User: Here is the target, the helicase C-terminal domain of the probable ATP-dependent RNA helicase DDX55 homolog from Caenorhabditis briggsae: TLKNYFVECPADEKTSVCLEFIRQRTDKKVLIFFPSCNSVRYFHKIFERCLTKRPLFAVHGKCSNPHRAAQIKAFSESTNGVMISTDVMARGIDITDIDWVIQYDLPKHSSWFVHRAGRTARCGRDGNALILIATEQLAYVSFLDNHEKVKLEEVKVPTSTSR

And here is the starting minibinder: SKKDYEKILKKLDELYDEVVDLFNNGTNEDSDDELLDKQEIYKEEAIDLLDEKDEDDDDDDIIDKIDIKFSLIQNALIIIHVILNQ

In silico complex, binder last:
């Protein structure tokens, strides 16, 4: 069963809220979607500085095929790894034990929400999808319900200025 | 390298002002694609600096400022591209 959640936060707190959400779930396997190769490359550097005790993997379309396969294999074998990726991970990748899919930004097309969220809750397993929504983007919650019939339940993350 | 990060932050401040102007005055032509391209370029510049092995812990404050500015720019662009065009 797939459960869909959102977190509302100010745009200038988005990185810290995402990191805190992940830190509170120390035993979970997490896949995070970003909109571009450079976003993945950039956040890989930021998350390396901030998630020093957690296995971290990154995949995007400009990776060589052997590198991508190695990152996917290592993520699959991890118990609590965090993978950050572009939509290259949205299709054709069969990892059955992802606990959380996080969409860092609103997808360009609402159908991408469904494809991304489908990377969890596979093969009869329960799964969770989260989307980070800035306060100014709250209209997306009702938009997604109307157009994709996906109802999002709000989750709170305690605010922290510490990284 | 702190001076190099400050140059990126200045470029991001200018980009943010351009995005806010676009938001307030409405989209015309393909100007928002141009702003998306600038953001990608500045991300590449930030990646290059973050790859340097000599960076200090003193850079954390300026790196945080850069990250915040990227988030503000991305939020405004998403509103234009995803919410208003839906």
């Amino acid at each position: 069963t797939l459960k869909n959640y959102f977190v509302e936060c100010p745009a200038d707190e988005k990185t810290s809220v995402c990191l805190e959400f992940i830190r509170q779930r120390t035993d979970k396997k997490v896949l995070i979607f970003f909109p571009s190769c450079n976003s993945v490359r950039y956040f890989h550097k930021i998350f390396e500085r901030c998630l020093t005790k957690r296995p971290l993997f990154a995949v995007h379309g400009k990776c060589s095929n052997p590198h991508r396969a190695a990152q996917i294999k290592a993520f699959s074998e991890s118990t609590n790894g965090v993978m950050i990726s572009t939509d290259v991970m949205a299709r054709g990748i069969d990892i059955t034990d992802i606990d959380w899919v996080i969409q860092y930004d609103l997808p360009k097309h609402s159908s991408w929400f469904v494809h991304r969220a489908g990377r969890t809750a596979r093969c009869g397993r329960d799964g969770n999808a989260l989307i980070l929504i800035a306060t100014e983007q709250l209209a997306y919650v009702s938009f997604l319900d109307n157009h994709e019939k996906v109802k999002l339940e709000e989750v709170k993350v305690p605010t922290s200025t510490s990284r | 390298s702190k001076k190099d990060y400050e140059k990126i932050l200045k470029k991001l401040d200018e980009l943010y002002d351009e995005v806010v102007d676009l938001f307030n005055n409405g989209t015309n032509e393909d100007s928002d694609d141009e702003l998306l391209d600038k953001q990608e370029i500045y991300k590449e510049e930030a990646i290059d600096l973050l790859d340097e092995k000599d960076e200090d812990d003193d850079d954390d404050d300026i790196i945080d400022k850069i990250d915040i500015k990227f988030s503000l720019i991305q939020n405004a662009l998403i509103i234009i591209h995803v919410i208003l065009n839906q």

How does it sit?

Model: Its second and third helices form the interface. Binder A46, I47, L50 and F70 gather around target Y42, while binder acids pair with target R41, K45, R49 and R163. Farther along, binder I78 and I83 rest on target L106. Every structure here, and every gain, loss or tie, is a computational estimate rather than a measurement.

User: Would the mutant with E44M and F70Y outcompete the starting design?

Model: No, it is predicted to lose heavily, with no reliable binding pose. Methionine cannot reproduce E44's salt bridge to target R41, and tyrosine adds a hydroxyl near target Y42. Either could be responsible.

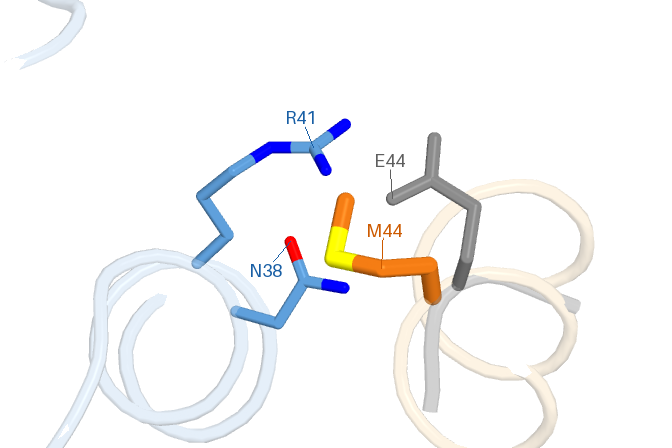
E44M beside target N38 and R41, overlaid on the earlier pose, with the old side chain gray, the new orange and target residues blue. Dashes in these pictures mark polar contacts in a single prediction; the text counts only contacts that most of the models share.

User: Would you expect E40R with A46F to loosen the binder's hold?

Model: Yes, greatly, and the model cannot place it confidently. E40 hydrogen-bonds to target S36 and N38, and A46 sits against target Y42. Charge reversal or crowding may be the cause.

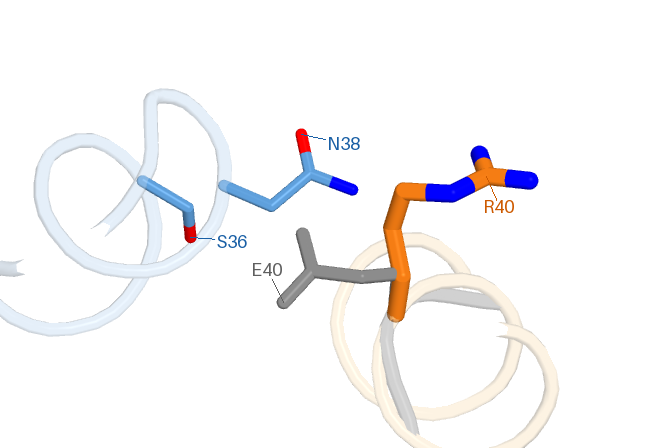
E40R near target S36 and N38, overlaid on the earlier pose.

User: Is F70I an improvement or a regression?

Model: A large predicted regression, leaving the pose uncertain. F70 lies against target Y42, and branched isoleucine probably cannot replace its flat ring.

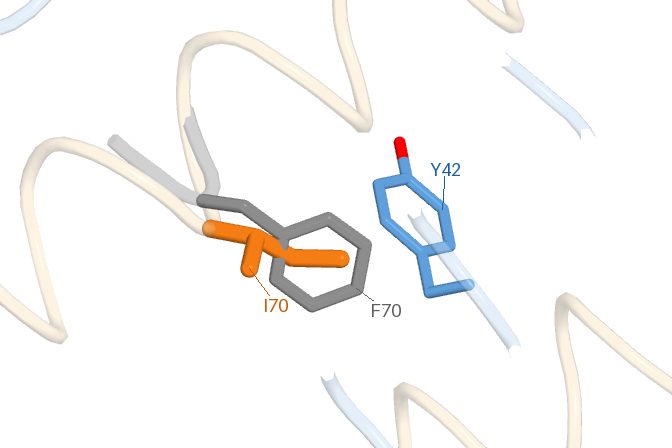
F70I beside target Y42.

User: How does L72D affect the favourability of binding?

Model: It drops sharply in the prediction, and no dependable pose emerges. L72 touches target A11 and D12, so aspartate likely trades nonpolar contact for repulsion between acids.

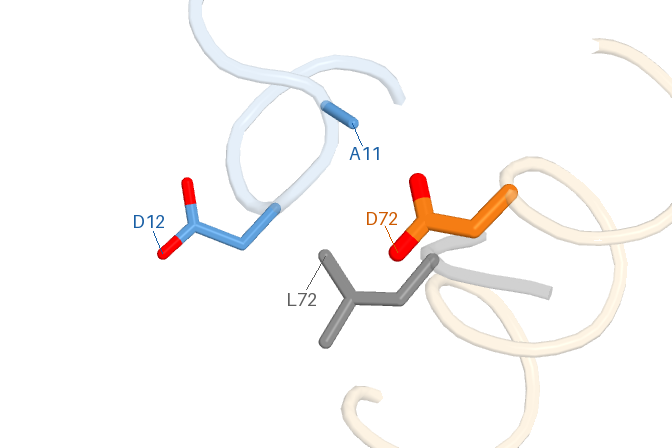
L72D beside target A11 and D12.

User: Does I47L make a stronger binder or a weaker one?

Model: A much weaker one, as modelled, without a convincing pose. I47 nestles against target R41 and Y42. Leucine is similarly hydrophobic but branches farther out, suggesting that shape matters here.

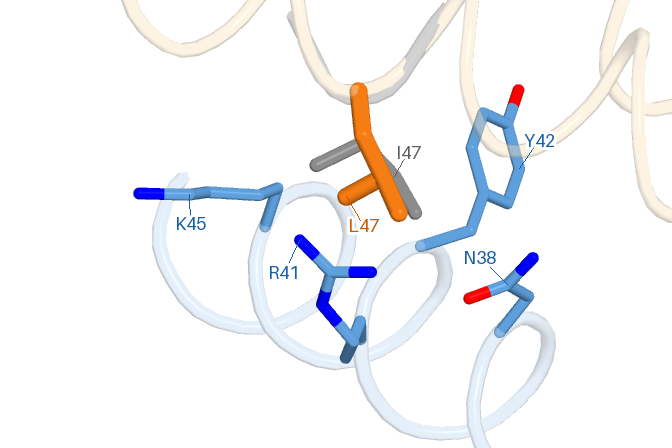
I47L among target N38, R41, Y42 and K45.

User: Would A46K outcompete the running best?

Model: No, it is expected to fall far behind, with its placement unresolved. Like phenylalanine earlier, lysine may be too big for alanine's space against target Y42.

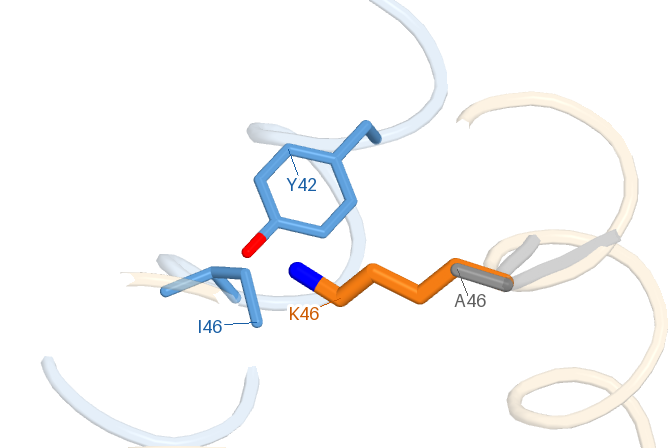
A46K near target Y42 and I46, overlaid on the earlier pose.

User: Would D67E with Q86A loosen the hold?

Model: Yes, the modelled hold is far looser and the pose unreliable. D67 hydrogen-bonds to target T15 and Y42 and pairs with R163, while Q86 touches target F143. Glutamate may overreach, or alanine may leave a gap.

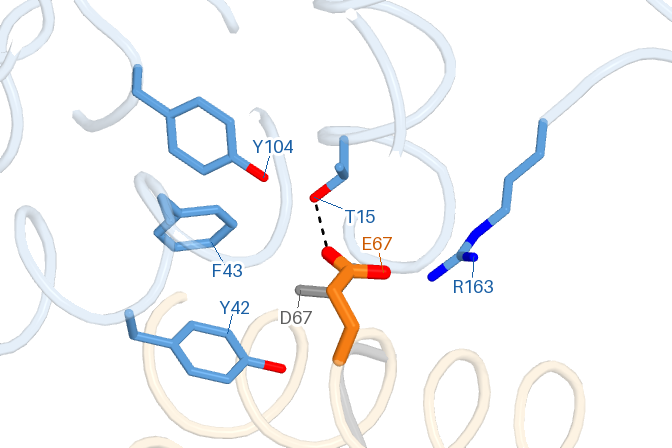
D67E among target T15, Y42, F43, Y104 and R163.

User: Is I68K an improvement or a regression?

Model: A predicted improvement, and it becomes the running best. Lysine keeps isoleucine's contact with target D12, and binder K43 now touches target Y42. A positive charge plausibly suits the acidic D12, although no salt bridge appears.

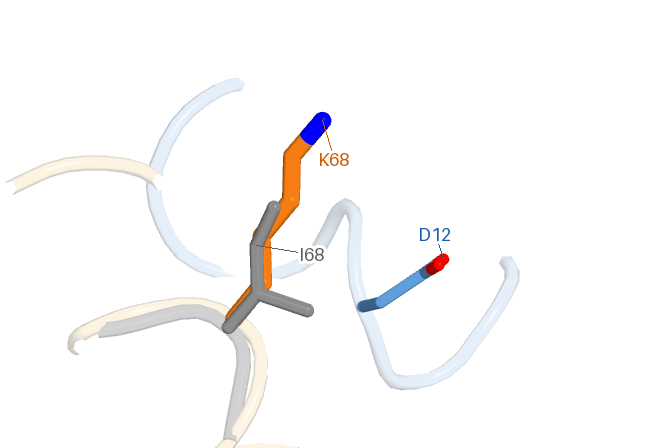
I68K beside target D12.

User: How do L50R, L72N, Q74H and V82A affect the favourability of binding?

Model: Computed favourability falls steeply, and no clear pose remains. Nonpolar contacts are at stake: L50 with target Y42 and K45, L72 with target A11 and D12, and V82 with target L106. Q74's contact with target D105 may change too, so no single substitution takes the blame.

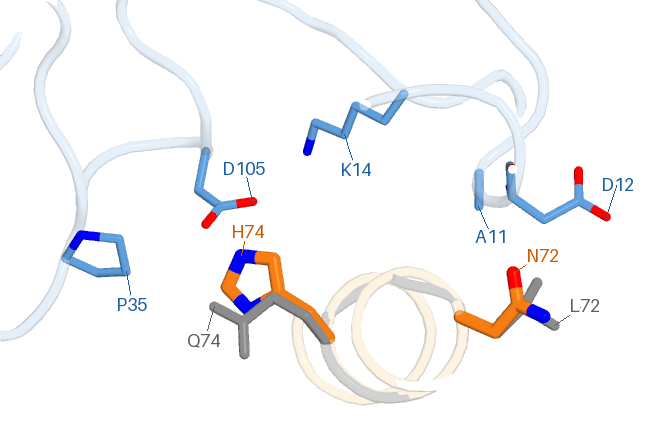
L72N and Q74H near target A11, D12, P35 and D105, overlaid on the earlier pose.

User: Does Q74M with I78E make a stronger binder or a weaker one?

Model: Neither; predicted binding is about equal, so the pair is not kept. M74 loses glutamine's contact with target D105. E78 still touches target D105 and L106, and gains a salt bridge to K14 and a hydrogen bond to Q137. Its charge lies close to the acidic D105, which may offset those gains.

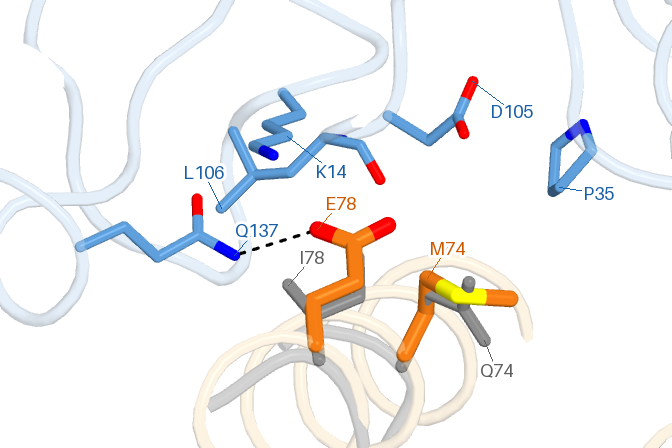
I78E and Q74M among target K14, P35, D105, L106 and Q137.

User: Would I47N, D67F, Q74N and I83K together outcompete the running best?

Model: No, the mutant is predicted to lose badly and cannot be placed reliably. Polar groups replace isoleucines against target Y42 and L106, and glutamine is shortened beside target D105. Phenylalanine also cannot make D67's hydrogen bonds to target T15 and Y42. Any of these could contribute.

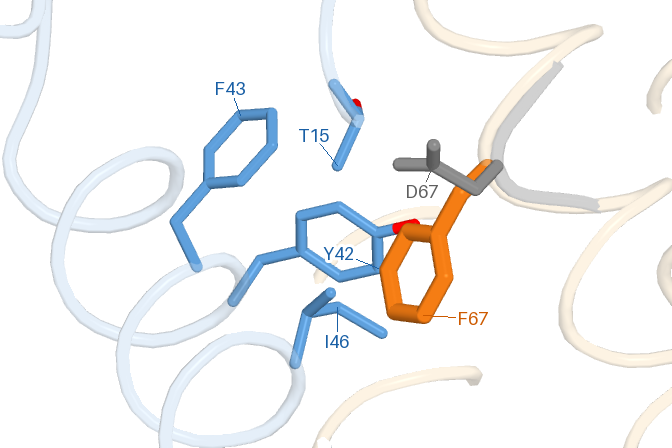
D67F near target T15, Y42, F43 and I46, overlaid on the earlier pose.

User: Would E44R, D56L, F70L and N75D loosen the hold?

Model: Yes, severely in the model, with no trustworthy pose. E44R turns the partner of target R41 into a like charge, and F70L removes the ring against target Y42. N75D alters a hydrogen-bond partner of target Q137, whereas D56 only grazes target R49. Their effects cannot be separated.

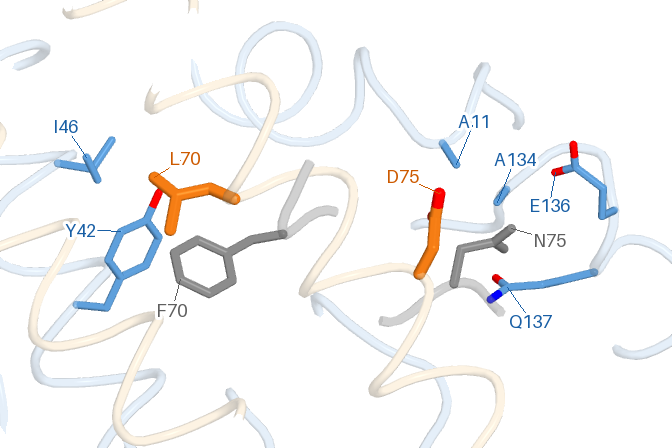
N75D and F70L near target A11, Y42, E136 and Q137, overlaid on the earlier pose.

User: Is D67T with S71N an improvement or a regression?

Model: An improvement in predicted binding, and both substitutions carry forward. T67 gives up the hydrogen bond to target T15, keeps the one to Y42 and adds contact with target F43. Where serine hardly reached the target, N71 hydrogen-bonds to its T15 and Y104. The two may work together, with asparagine taking over at T15.

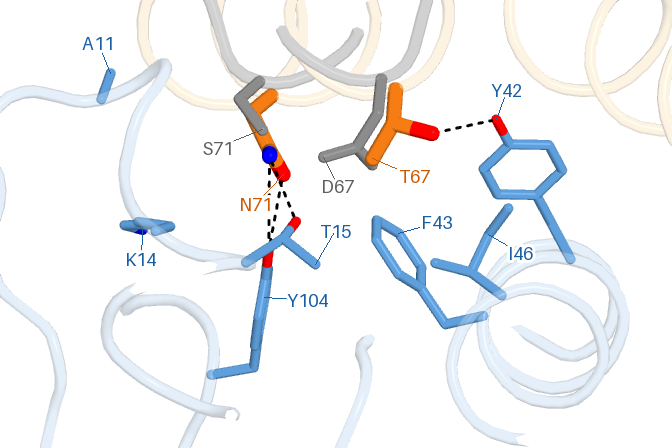
D67T and S71N among target T15, Y42, F43 and Y104.

User: How does D56M affect the favourability of binding?

Model: It is essentially unaffected in the prediction, and the running best stands. Both side chains only brush target R49 from a loop. Binder E55 loses its salt bridge to that arginine at little apparent cost.

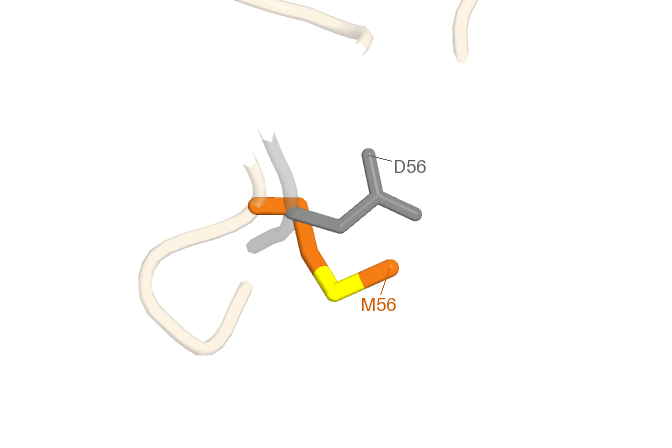
D56M, with no target residue close enough to be drawn.

User: Do K43F, Q74M, A76L and I78E make a stronger binder or a weaker one?

Model: A stronger one by prediction, and this mutant becomes the running best. Binder F43 loses lysine's hydrogen bond to target S39 but adds contact with target Y42 and F43. M74 settles against target P35, F43 and Y104, which glutamine hardly engaged. E78 again bonds to target K14 and Q137, and now to the L106 backbone, while L76 makes no lasting contact.

Q74M with I78E only tied earlier, so the new phenylalanine may help methionine form a hydrophobic cluster. However, A76L and the changes at 67 and 71 also distinguish the two mutants.

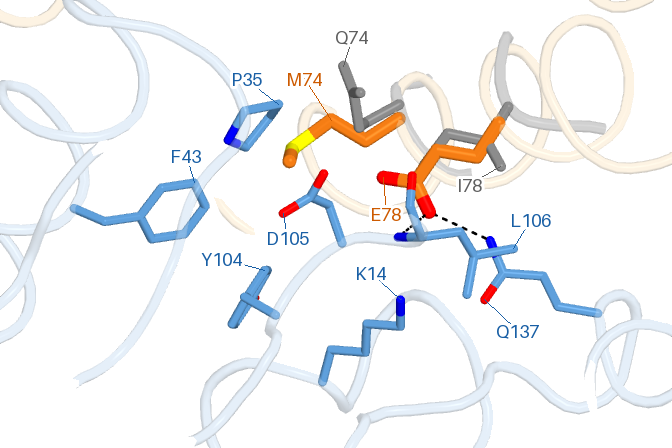
I78E and Q74M among target K14, P35, F43, Y104, L106 and Q137.

User: Would E40M, K53R, K68Y and M74E together outcompete the running best?

Model: No, it is expected to trail far behind, its pose in doubt. The substitutions remove the acid bonded to target S36 and the positive charge beside target D12, and put a charge against target P35, F43 and Y104. Each could hurt, while K53 has no regular target contact to lose.

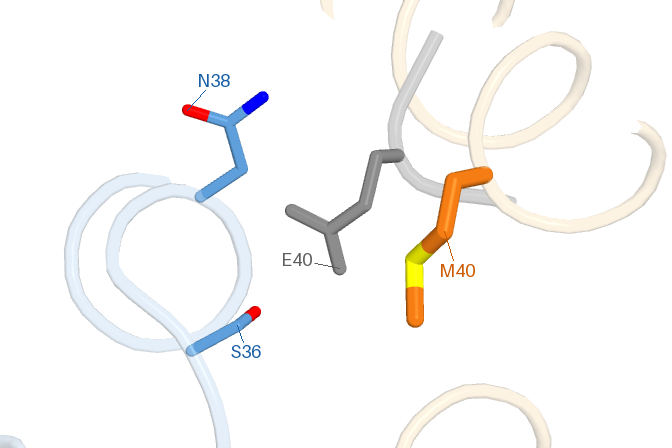
E40M near target S36 and N38, overlaid on the earlier pose.

User: Would D54E with H81Y loosen the hold?

Model: No, the modelled hold is about the same, and neither is kept. Position 54 stays off the target. Y81 loses histidine's contact with target K108 while binder V82 gains one with target P107, perhaps an even exchange.

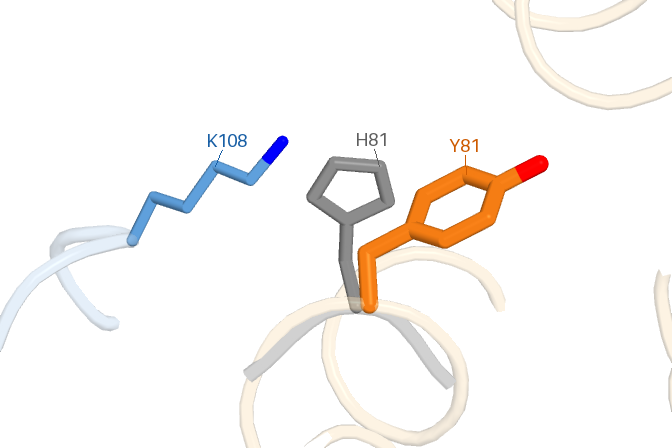
H81Y near target K108.

User: Is the mutant with F43L, A46E, N71K and M74A an improvement or a regression?

Model: A large predicted regression. L43 loses contact with target S39 and F43, and A74 no longer reaches the target. K71 touches target K14, F43 and Y104 but lacks asparagine's hydrogen bonds to T15 and Y104. E46 puts a charge against target Y42. Thinner packing and lost hydrogen bonds probably both contribute.

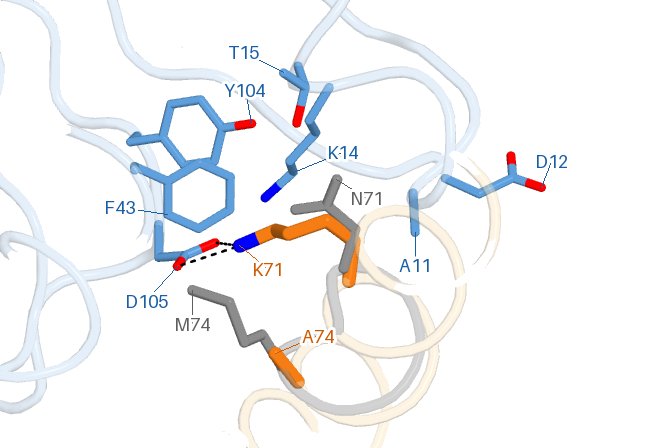
N71K and M74A among target K14, T15, F43 and Y104.

User: Which design is best overall?

Model: The one carrying K43F, D67T, I68K, S71N, Q74M, A76L and I78E. It is predicted to bind far better than the start, with a confidently modelled interface.

Its sequence is: SKKDYEKILKKLDELYDEVVDLFNNGTNEDSDDELLDKQEIYFEEAIDLLDEKDEDDDDDDIIDKITKKFNLIMNLLEIIHVILNQ

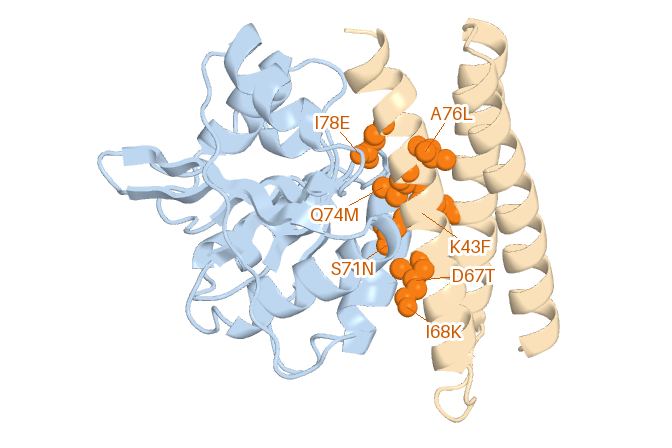
The final complex, with the target pale blue, the binder pale orange and side chains that differ from the start as orange spheres.

User: What does this target want from a binder?

Model: The predictions favor closely fitted nonpolar side chains around target Y42: small A46, branched I47, L50 and aromatic F70. The best design extends this surface with its own F43 and M74 against target F43, and covers target L106 with V82 and I83.

Around that core, the favored polar residues are binder T67 and N71, hydrogen-bonding to target Y42, T15 and Y104, and lysine at 68 beside target D12. Binder acids at 44, 51, 60 and 78 pair with target R41, K45, R49 and K14, and E40 bonds to target S36, though none is tested alone.

The clearest things to avoid are lysine at 46, leucine at 47, isoleucine at 70 and aspartate at 72, each very costly by itself in the predictions. The loop substitutions at 54 and 56 seem to matter little.